A nanobody against a DUF3077 domain-containing protein

The starting design was a 121-residue nanobody that sat against a largely helical face of its target, a DUF3077 domain-containing protein, using all three CDRs and part of its framework. The structures and binding effects described here were computed, not measured.

Target sequence: MSKETGKTVGVVDFIRSEQSPTGLFRIAPGVPCDYALEQASTVLGCVHKLIQAGLLDEDGEMMWAAYFLCEFAKSIVDDVGLGMQKA

Starting nanobody: QVQLQESGGGLVQPGGSLRLSCAASGRIPSDSFASWFRQAPGKEREFVAVAIGSSGSTFYADSVQGRFTVSRDDAKNTVYLQMNSLKPEDTAVYYCAIYRMEEPGGLQSYWGQGTQVTVSS

This is the structural model for those sequences.
Amino acid sequence: MSKETGKTVGVVDFIRSEQSPTGLFRIAPGVPCDYALEQASTVLGCVHKLIQAGLLDEDGEMMWAAYFLCEFAKSIVDDVGLGMQKA
Amino acid sequence: QVQLQESGGGLVQPGGSLRLSCAASGRIPSDSFASWFRQAPGKEREFVAVAIGSSGSTFYADSVQGRFTVSRDDAKNTVYLQMNSLKPEDTAVYYCAIYRMEEPGGLQSYWGQGTQVTVSS
């Protein structure tokens, strides 16, 4: 077990269902945390635009995209945070 | 089939606060979008706030950022909107809406009847 300072831990998974309680995706370990958090911030900007456009057009695909991307961003933050808590 | 009922609206002075509640007749799915919209007389409906259940993320319209807080209590099947520092331009009918993810690729929306908020001296 190795905990590199400033890197993702790689334990958070996401996108689950009743048919698959294991998450379809997992955060990759060893990614620089500052880079990972920059990506999370960018993804949340995309979510904000997709929500505004999806609500205006009542576009289910945009709302699904917002949901998935929000899960990506939250999972990045959680994985970074878990490493900091356990360090 | 989820029925939504808003409450907590009323008349309030500028600078005041109100807390809106939205009671659902059934379980609010953890992967749903719980949102608030508003419509002022003579204007189109506009987005106010959303809480995304699975991530816990919240997003706000620029006009309410920092003053309003959306939250959800899925155990109580209720969505809230805390409105602080209210301004006359916040006067509107406020609507609660839940967007449920429907597999595969579907989306179902449910809307409340609205609650009036009036900000006036």
């Amino acid at each position: 077990m190795s905990k590199e300072t400033g890197k993702t831990v790689g334990v958070v998974d996401f996108i689950r269902s009743e048919q698959s309680p294991t998450g379809l995706f997992r955060i990759a370990p060893g990614v620089p945390c500052d880079y990972a958090l920059e990506q999370a911030s960018t993804v949340l900007g995309c979510v904000h635009k997709l929500i505004q456009a999806g609500l205006l057009d009542e576009d289910g695909e945009m709302m699904w995209a917002a949901y998935f991307l929000c899960e990506f961003a939250k999972s990045i933050v959680d994985d970074v945070g878990l490493g900091m808590q356990k360090a | 089939q989820v029925q939504l009922q808003e409450s907590g609206g009323g008349l309030v002075q500028p600078g005041g606060s109100l807390r809106l509640s939205c009671a659902a007749s059934g379980r609010i799915p953890s992967d749903s979008f719980a949102s608030w919209f508003r419509q002022a007389p003579g204007k189109e409906r506009e987005f106010v706030a959303v809480a995304i259940g699975s991530s816990g993320s919240t997003f706000y319209a620029d006009s309410v950022q920092g003053r309003f807080t959306v939250s959800r209590d899925d155990a109580k099947n209720t969505v809230y909107l805390q409105m602080n520092s209210l301004k006359p331009e916040d006067t509107a009918v406020y609507y609660c809406a839940i967007y449920r993810m429907e597999e595969p690729g579907g989306l179902q929306s449910y809307w409340g009847q609205g609650t009036q908020v009036t900000v006036s001296s």

Numbering runs sequentially along each chain and follows no antibody scheme. In CDR2, F59 lay against target L44, V47, H48, I51 and C70, while F33 in CDR1 covered target I51, M63 and Y67. CDR3 gathered around target W64, and framework residues F37 and F47 met L55 in a target loop. Each variant was made from the best design so far, the incumbent, and compared with it.

1. The I52→Y + G106→V swaps reduced predicted affinity for the target. I52 in CDR2 had grazed target V47, I51 and C70, and the backbone of G106 in CDR3 had hydrogen-bonded to target W64. The variant could not be placed reliably, so its contacts were unknown, though either larger side chain may have crowded the interface.

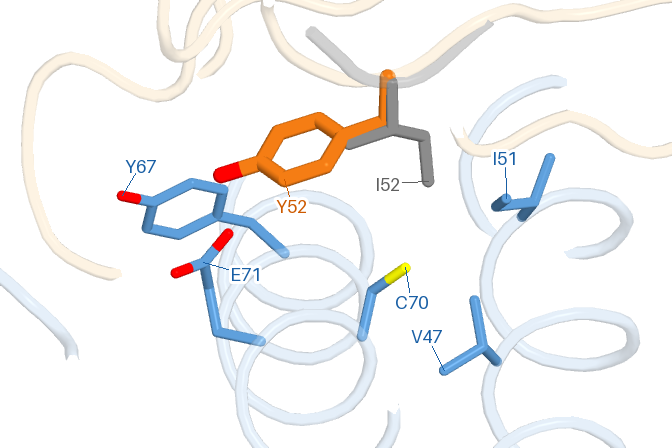
I52→Y is overlaid on the earlier pose near target V47, I51, Y67 and C70, with the old side chain gray, the new one orange and target residues blue. These views use one predicted model apiece and draw its polar contacts as dashes; the text goes by what most predictions agree on, which may be fewer bonds.

2. With F33→D + M101→R, the target was predicted to be held far more weakly. Binder F33 had covered target I51, M63 and Y67, and M101 in CDR3 had rested on target W64 and Y67. No dependable pose emerged, plausibly because burying charges against this hydrophobic surface is costly.

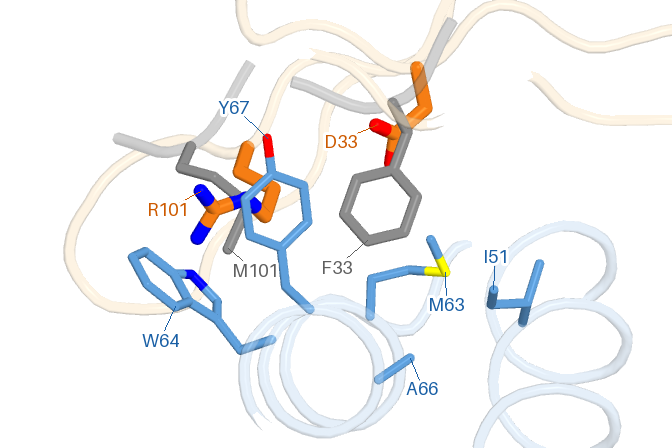
F33→D + M101→R are shown with target I51, M63, W64 and Y67.

3. Under D31→Y + E102→D, computed affinity moved sharply downward. D31 in CDR1 had leaned on target Y67, while E102 in CDR3 had only brushed target W64. The variant's placement was uncertain, and those modest contacts did not explain so large a loss.

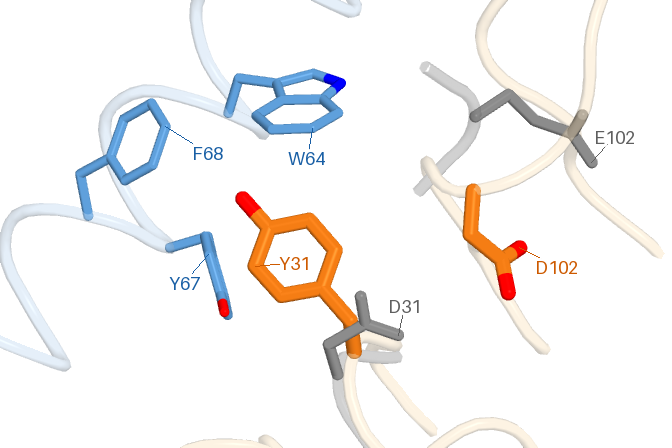
D31→Y + E102→D are overlaid on the earlier pose beside target W64, Y67 and F68.

4. I52→S + G106→L in the binder was expected to lower affinity greatly. Serine removed hydrophobic bulk near target V47, I51 and C70, and leucine replaced the glycine whose backbone bonded to target W64. Glycine allows turns that other residues strain to make, which may have mattered, but there was no reliable pose to inspect.

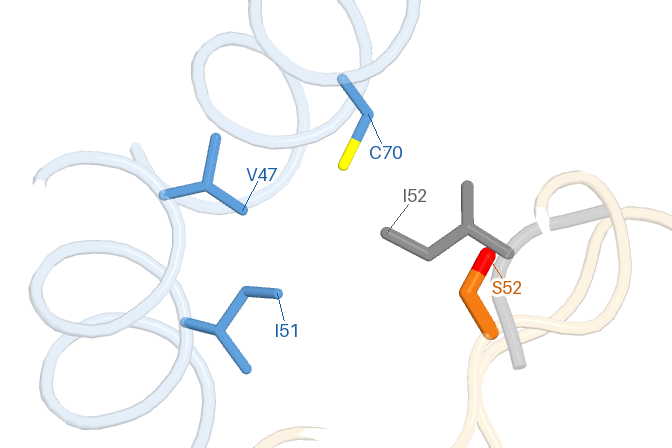
I52→S is shown with target V47, I51 and C70.

5. The binding prediction for F59→I + G105→L was a large loss. Binder F59 had spread its ring from target L44 to I51 and across to C70, whereas G105 in CDR3 had scarcely reached target W64. The new contacts were unresolved, but isoleucine probably could not cover the same breadth of helix.

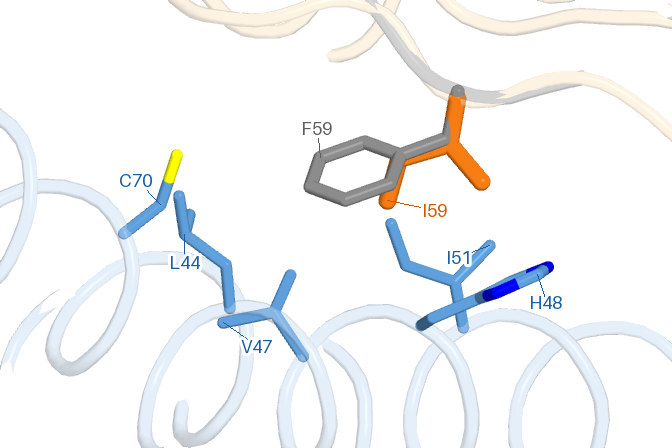
F59→I is overlaid on the earlier pose among target L44, V47, H48, I51 and C70.

6. Introduced into the incumbent, I52→L + G105→D produced a loss in modelled binding. Both old residues had made only glancing contacts, I52 around target I51 and G105 at target W64, and the variant found no convincing pose. Leucine's different branching may have fitted poorly, or aspartate may have been repelled by nearby target E61.

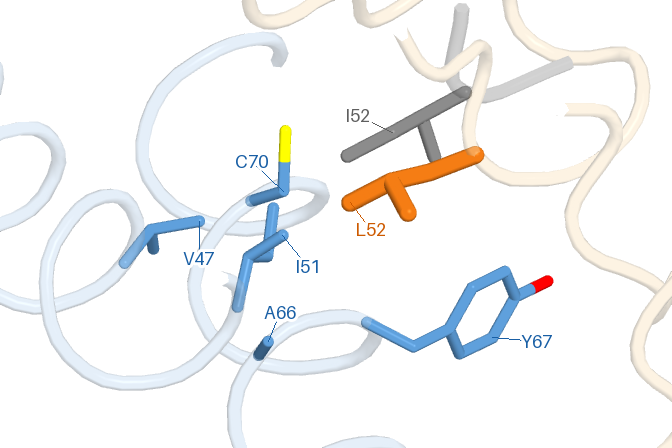
I52→L is shown with target V47, I51, Y67 and C70.

7. The S55→H + L107→N swaps reduced predicted affinity. S55 in CDR2 had sat against target C70 and K74, and L107 in CDR3 against target G60 and M63. With no trustworthy pose, crowding by histidine and lost hydrophobic contact at asparagine were both possible causes.

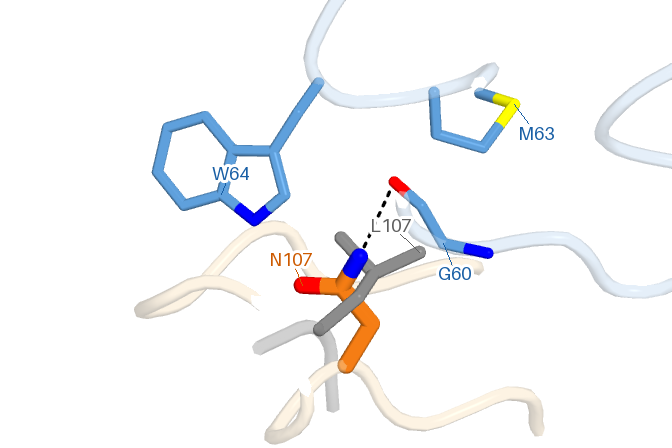
L107→N is shown with target G60, M63 and W64.

8. With V50→L + S57→R, the target was expected to be held much more weakly. In CDR2, V50 had pressed on target I51 and S57 had just reached target C70. The variant had no settled placement. Leucine may have overfilled its space, or arginine may have been unwelcome near the positive charge of target K74.

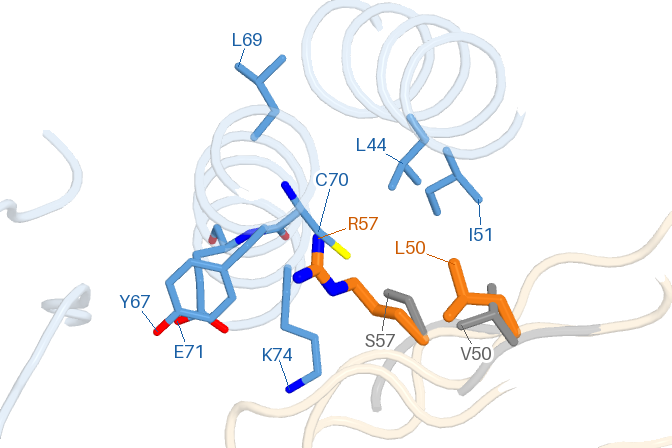
V50→L + S57→R are overlaid on the earlier pose near target L44, I51, C70 and K74.

9. Under S55→P + G105→L, modelled affinity fell steeply. Binder S55 had contacted target C70 and K74, and binder G105 had skimmed target W64. The new arrangement was undetermined, but proline might have distorted the CDR2 turn that presented binder S54 to target E71. Leucine could also have contributed.

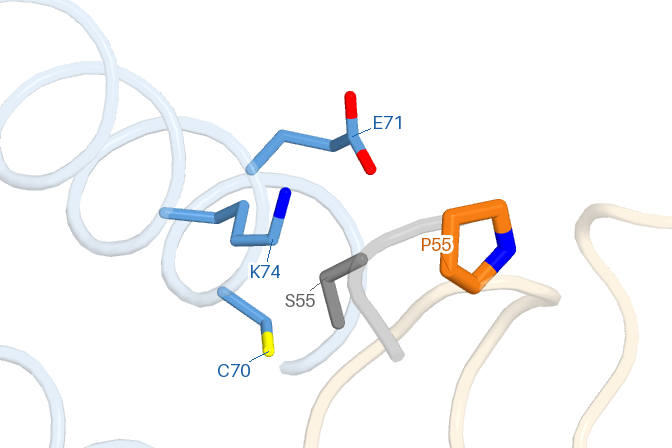
S55→P is overlaid on the earlier pose beside target C70, E71 and K74.

10. F33→D + G105→R was expected to lower affinity greatly. Aspartate again replaced the ring lying on target I51, M63 and Y67, while arginine added a long side chain near target W64. No reliable pose resulted. The parallel with variant 2 cast suspicion on the aspartate, and the starting design remained the incumbent.

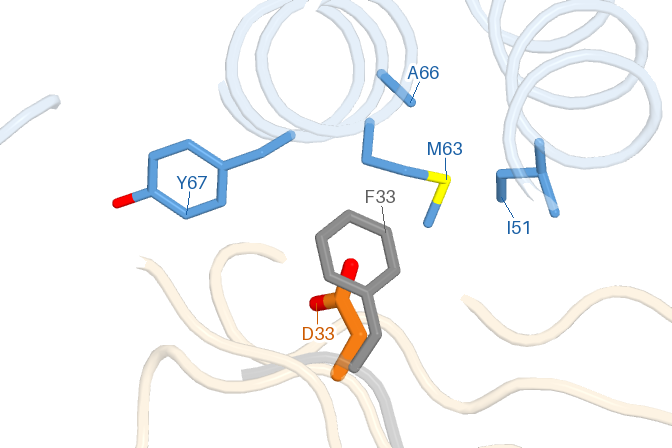
F33→D is overlaid on the earlier pose with target I51, M63 and Y67.

11. The binding prediction for Y99→F + G105→R was a gain. In CDR3, F99 kept the tyrosine's contact with target L55, while R105 lay against target E61 and formed a salt bridge that glycine could not offer. Binder F33 traded target Y67 for L55, binder F59 gained target Q52, binder M101 gained target M63, and framework F47 lost target I51 and L55. The salt bridge was an attractive explanation, although neither swap was tested alone. Both were carried forward in the new incumbent.

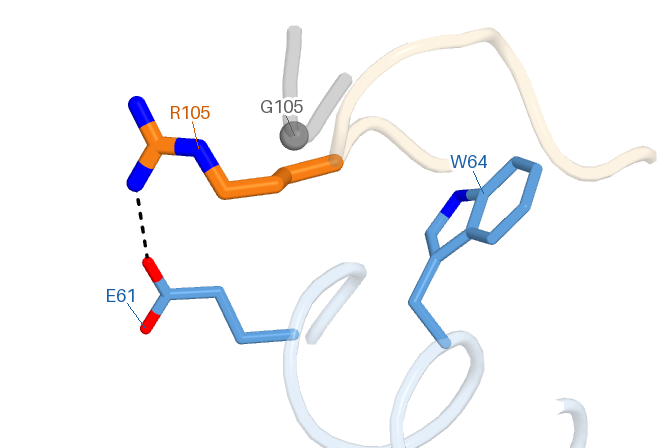
G105→R is shown with target E61 and W64.

12. Introduced into that incumbent, R105→P + S109→E produced a large loss in predicted binding. Proline could not keep the salt bridge to target E61, and glutamate replaced a CDR3 serine hydrogen-bonded to target E58. The pose was uncertain, but a more negative loop probably suited this acidic patch badly.

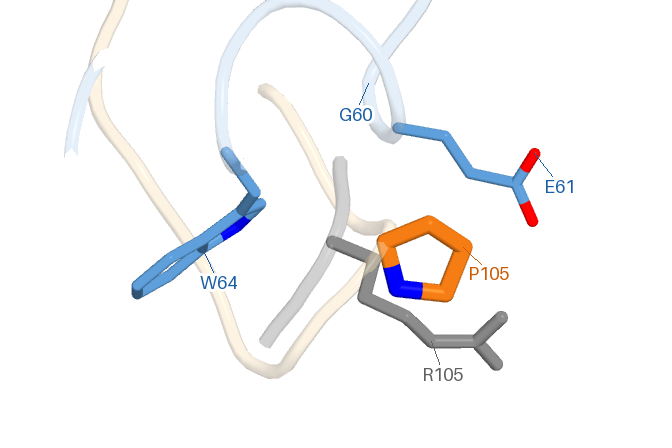
R105→P is shown with target G60, E61 and W64.

13. The I52→V + S109→R swaps sharply reduced computed affinity. Binder I52 had lightly touched target I51, and binder S109 had bonded to target E58. No clear pose emerged. Arginine offered a complementary charge but may have been too long for the serine's place, and the shorter valine could also have been responsible.

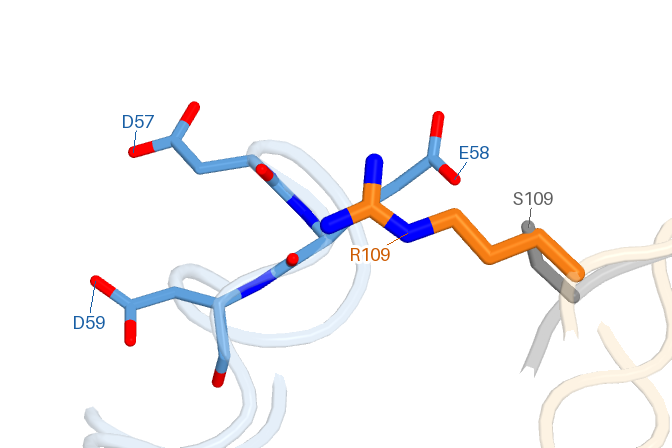
S109→R is overlaid on the earlier pose near target D57, E58 and D59.

14. With F99→I + R105→Y, the target was predicted to be held far more loosely. The binder gave up an aromatic ring against target L55 and the positive charge paired with target E61. Either might have accounted for the drop, as the replacements could not be located with confidence.

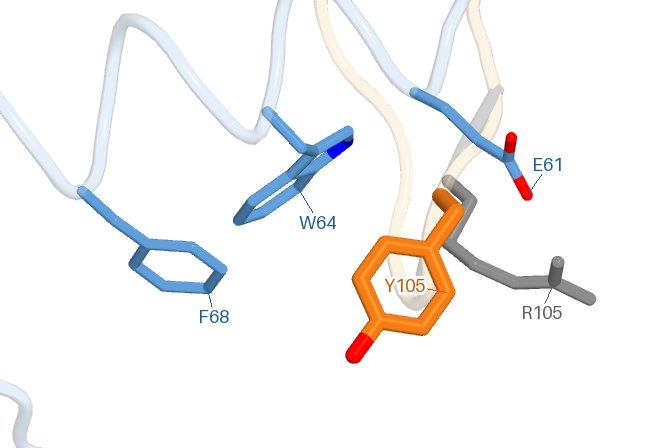
R105→Y is shown with target E61, W64 and F68.

15. Under R105→T + S109→I, predicted affinity moved far downward. Threonine had no charge for target E61, and isoleucine no hydroxyl for target E58. The variant lacked a dependable pose but, like variant 12, suggested that at least one of these polar links mattered.

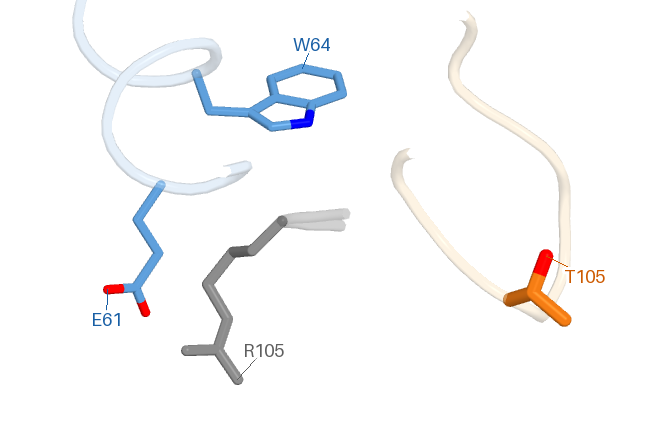
R105→T is overlaid on the earlier pose beside target E61 and W64.

16. I52→K + P104→V was expected to lower affinity substantially. Binder I52 had brushed target I51, and P104 in CDR3 had brushed target W64. The new contacts were unknown, and the old ones explained little. A charge near hydrophobic surface or a less rigid CDR3 might have been to blame.

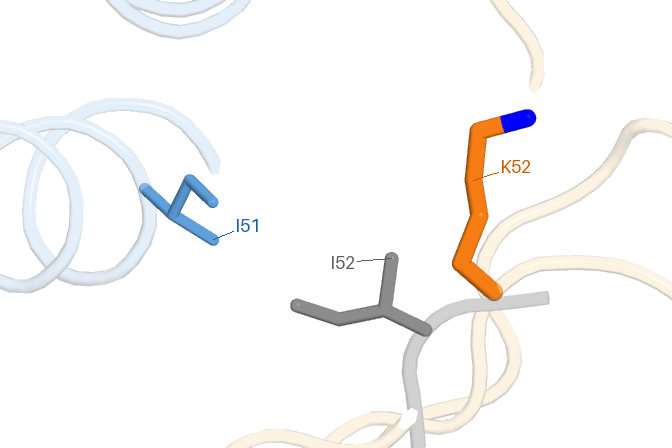
I52→K is shown with target I51.

17. The binding prediction for S57→W + M101→L was a large gain. Binder S57 had made no steady contact, whereas W57 lay across target L44, C70, A73, K74 and V77 and hydrogen-bonded to the backbone of C70. Binder L101 kept the methionine's contacts with target M63, W64 and Y67. Framework F47 regained target I51 and L55, and binder F33 exchanged target I51 for Y67, while binder F59 and W111 stopped packing against target Q52 and E58, respectively. The broad indole, with its hydrogen-bond donor, seemed well matched to this helical surface, though its effect could not be separated from leucine's. Both swaps entered the incumbent.

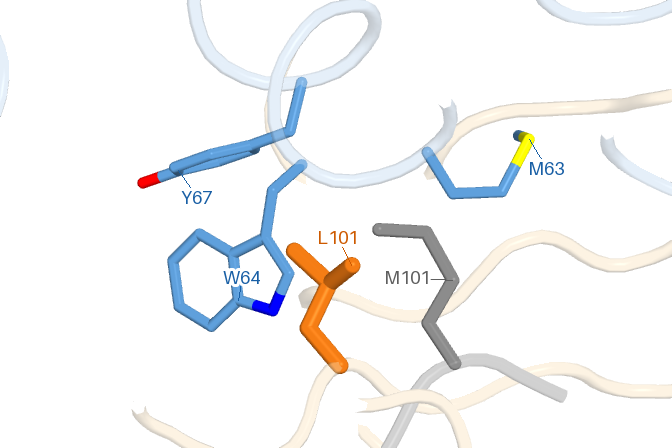
M101→L is shown with target M63, W64 and Y67.

18. Introduced into this incumbent, I52→F + S109→G produced a large loss in modelled binding. Binder F52 met target Y67 where isoleucine had grazed target I51 and C70, and glycine gave up the hydrogen bond to target E58. Binder F33 lost target Y67, and framework F47 lost target I51 and L55. The new ring may have won its contact at its neighbours' expense.

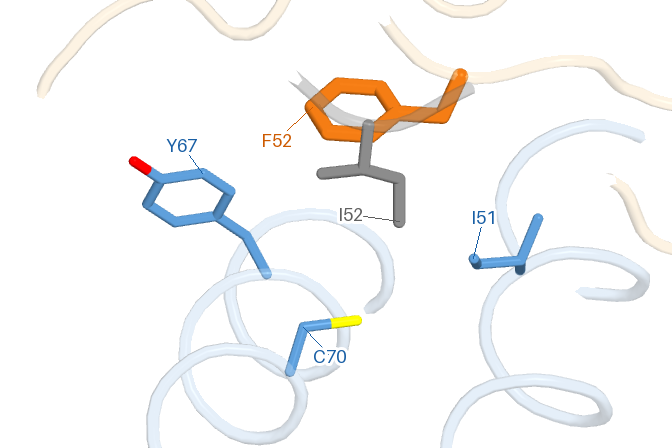
I52→F is shown with target I51, Y67 and C70.

19. The I52→V + G106→W swaps greatly reduced predicted affinity. Binder V52 still grazed target I51 but no longer C70, and binder W106 only skimmed target W64, without the glycine's backbone hydrogen bond. Also lost were the bonds from binder S54 to target E71 and from the binder E102 backbone to target W64, along with binder S55's contact with target C70. Both CDR2 and CDR3 appeared to have been unsettled.

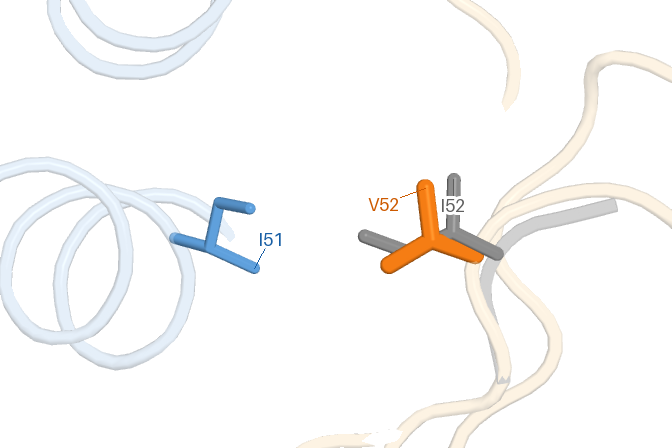
I52→V is shown beside target I51, with the old binder overlaid on the new pose.

The best design was variant 17, which carried Y99→F + G105→R + S57→W + M101→L. It was predicted to bind far better than the start, and its interface was modelled with confidence.

Final nanobody: QVQLQESGGGLVQPGGSLRLSCAASGRIPSDSFASWFRQAPGKEREFVAVAIGSSGWTFYADSVQGRFTVSRDDAKNTVYLQMNSLKPEDTAVYYCAIFRLEEPRGLQSYWGQGTQVTVSS

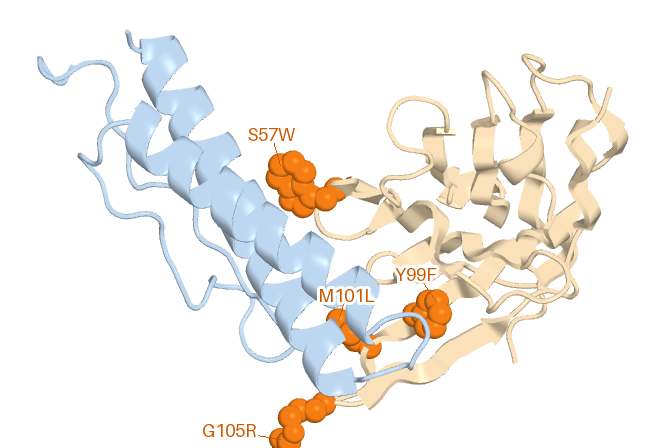
The whole final complex is shown with the target pale blue, the binder pale orange and side chains that differ from the start as orange spheres.

The predictions favored broad hydrophobic cover of the target's helices. Binder W57 and F59 supplied large rings around target L44, with W57 extending over target C70 to V77, while binder F33 and L101 covered target M63 and Y67. Binder F37, F47, V50 and F99 surrounded target L55 with nonpolar side chains. The favored polar contacts were a long, positive side chain at binder 105 for target E61, serines at binder 54 and 109 for target E71 and E58, and backbone bonds from binder E102 and G106 to target W64.

Because every swap came paired, the warnings about single positions remain inferences. In the binder, the predictions favored keeping I52 despite its light contacts, since every variant that replaced it fared worse. They also argued against an acid at 33, bulk at 106, losing the rings at 59 or 99, and replacing S55, R105 or S109. Both predicted gains combined a conservative swap with a small, little-used residue growing into a side chain that matched the target surface beside it.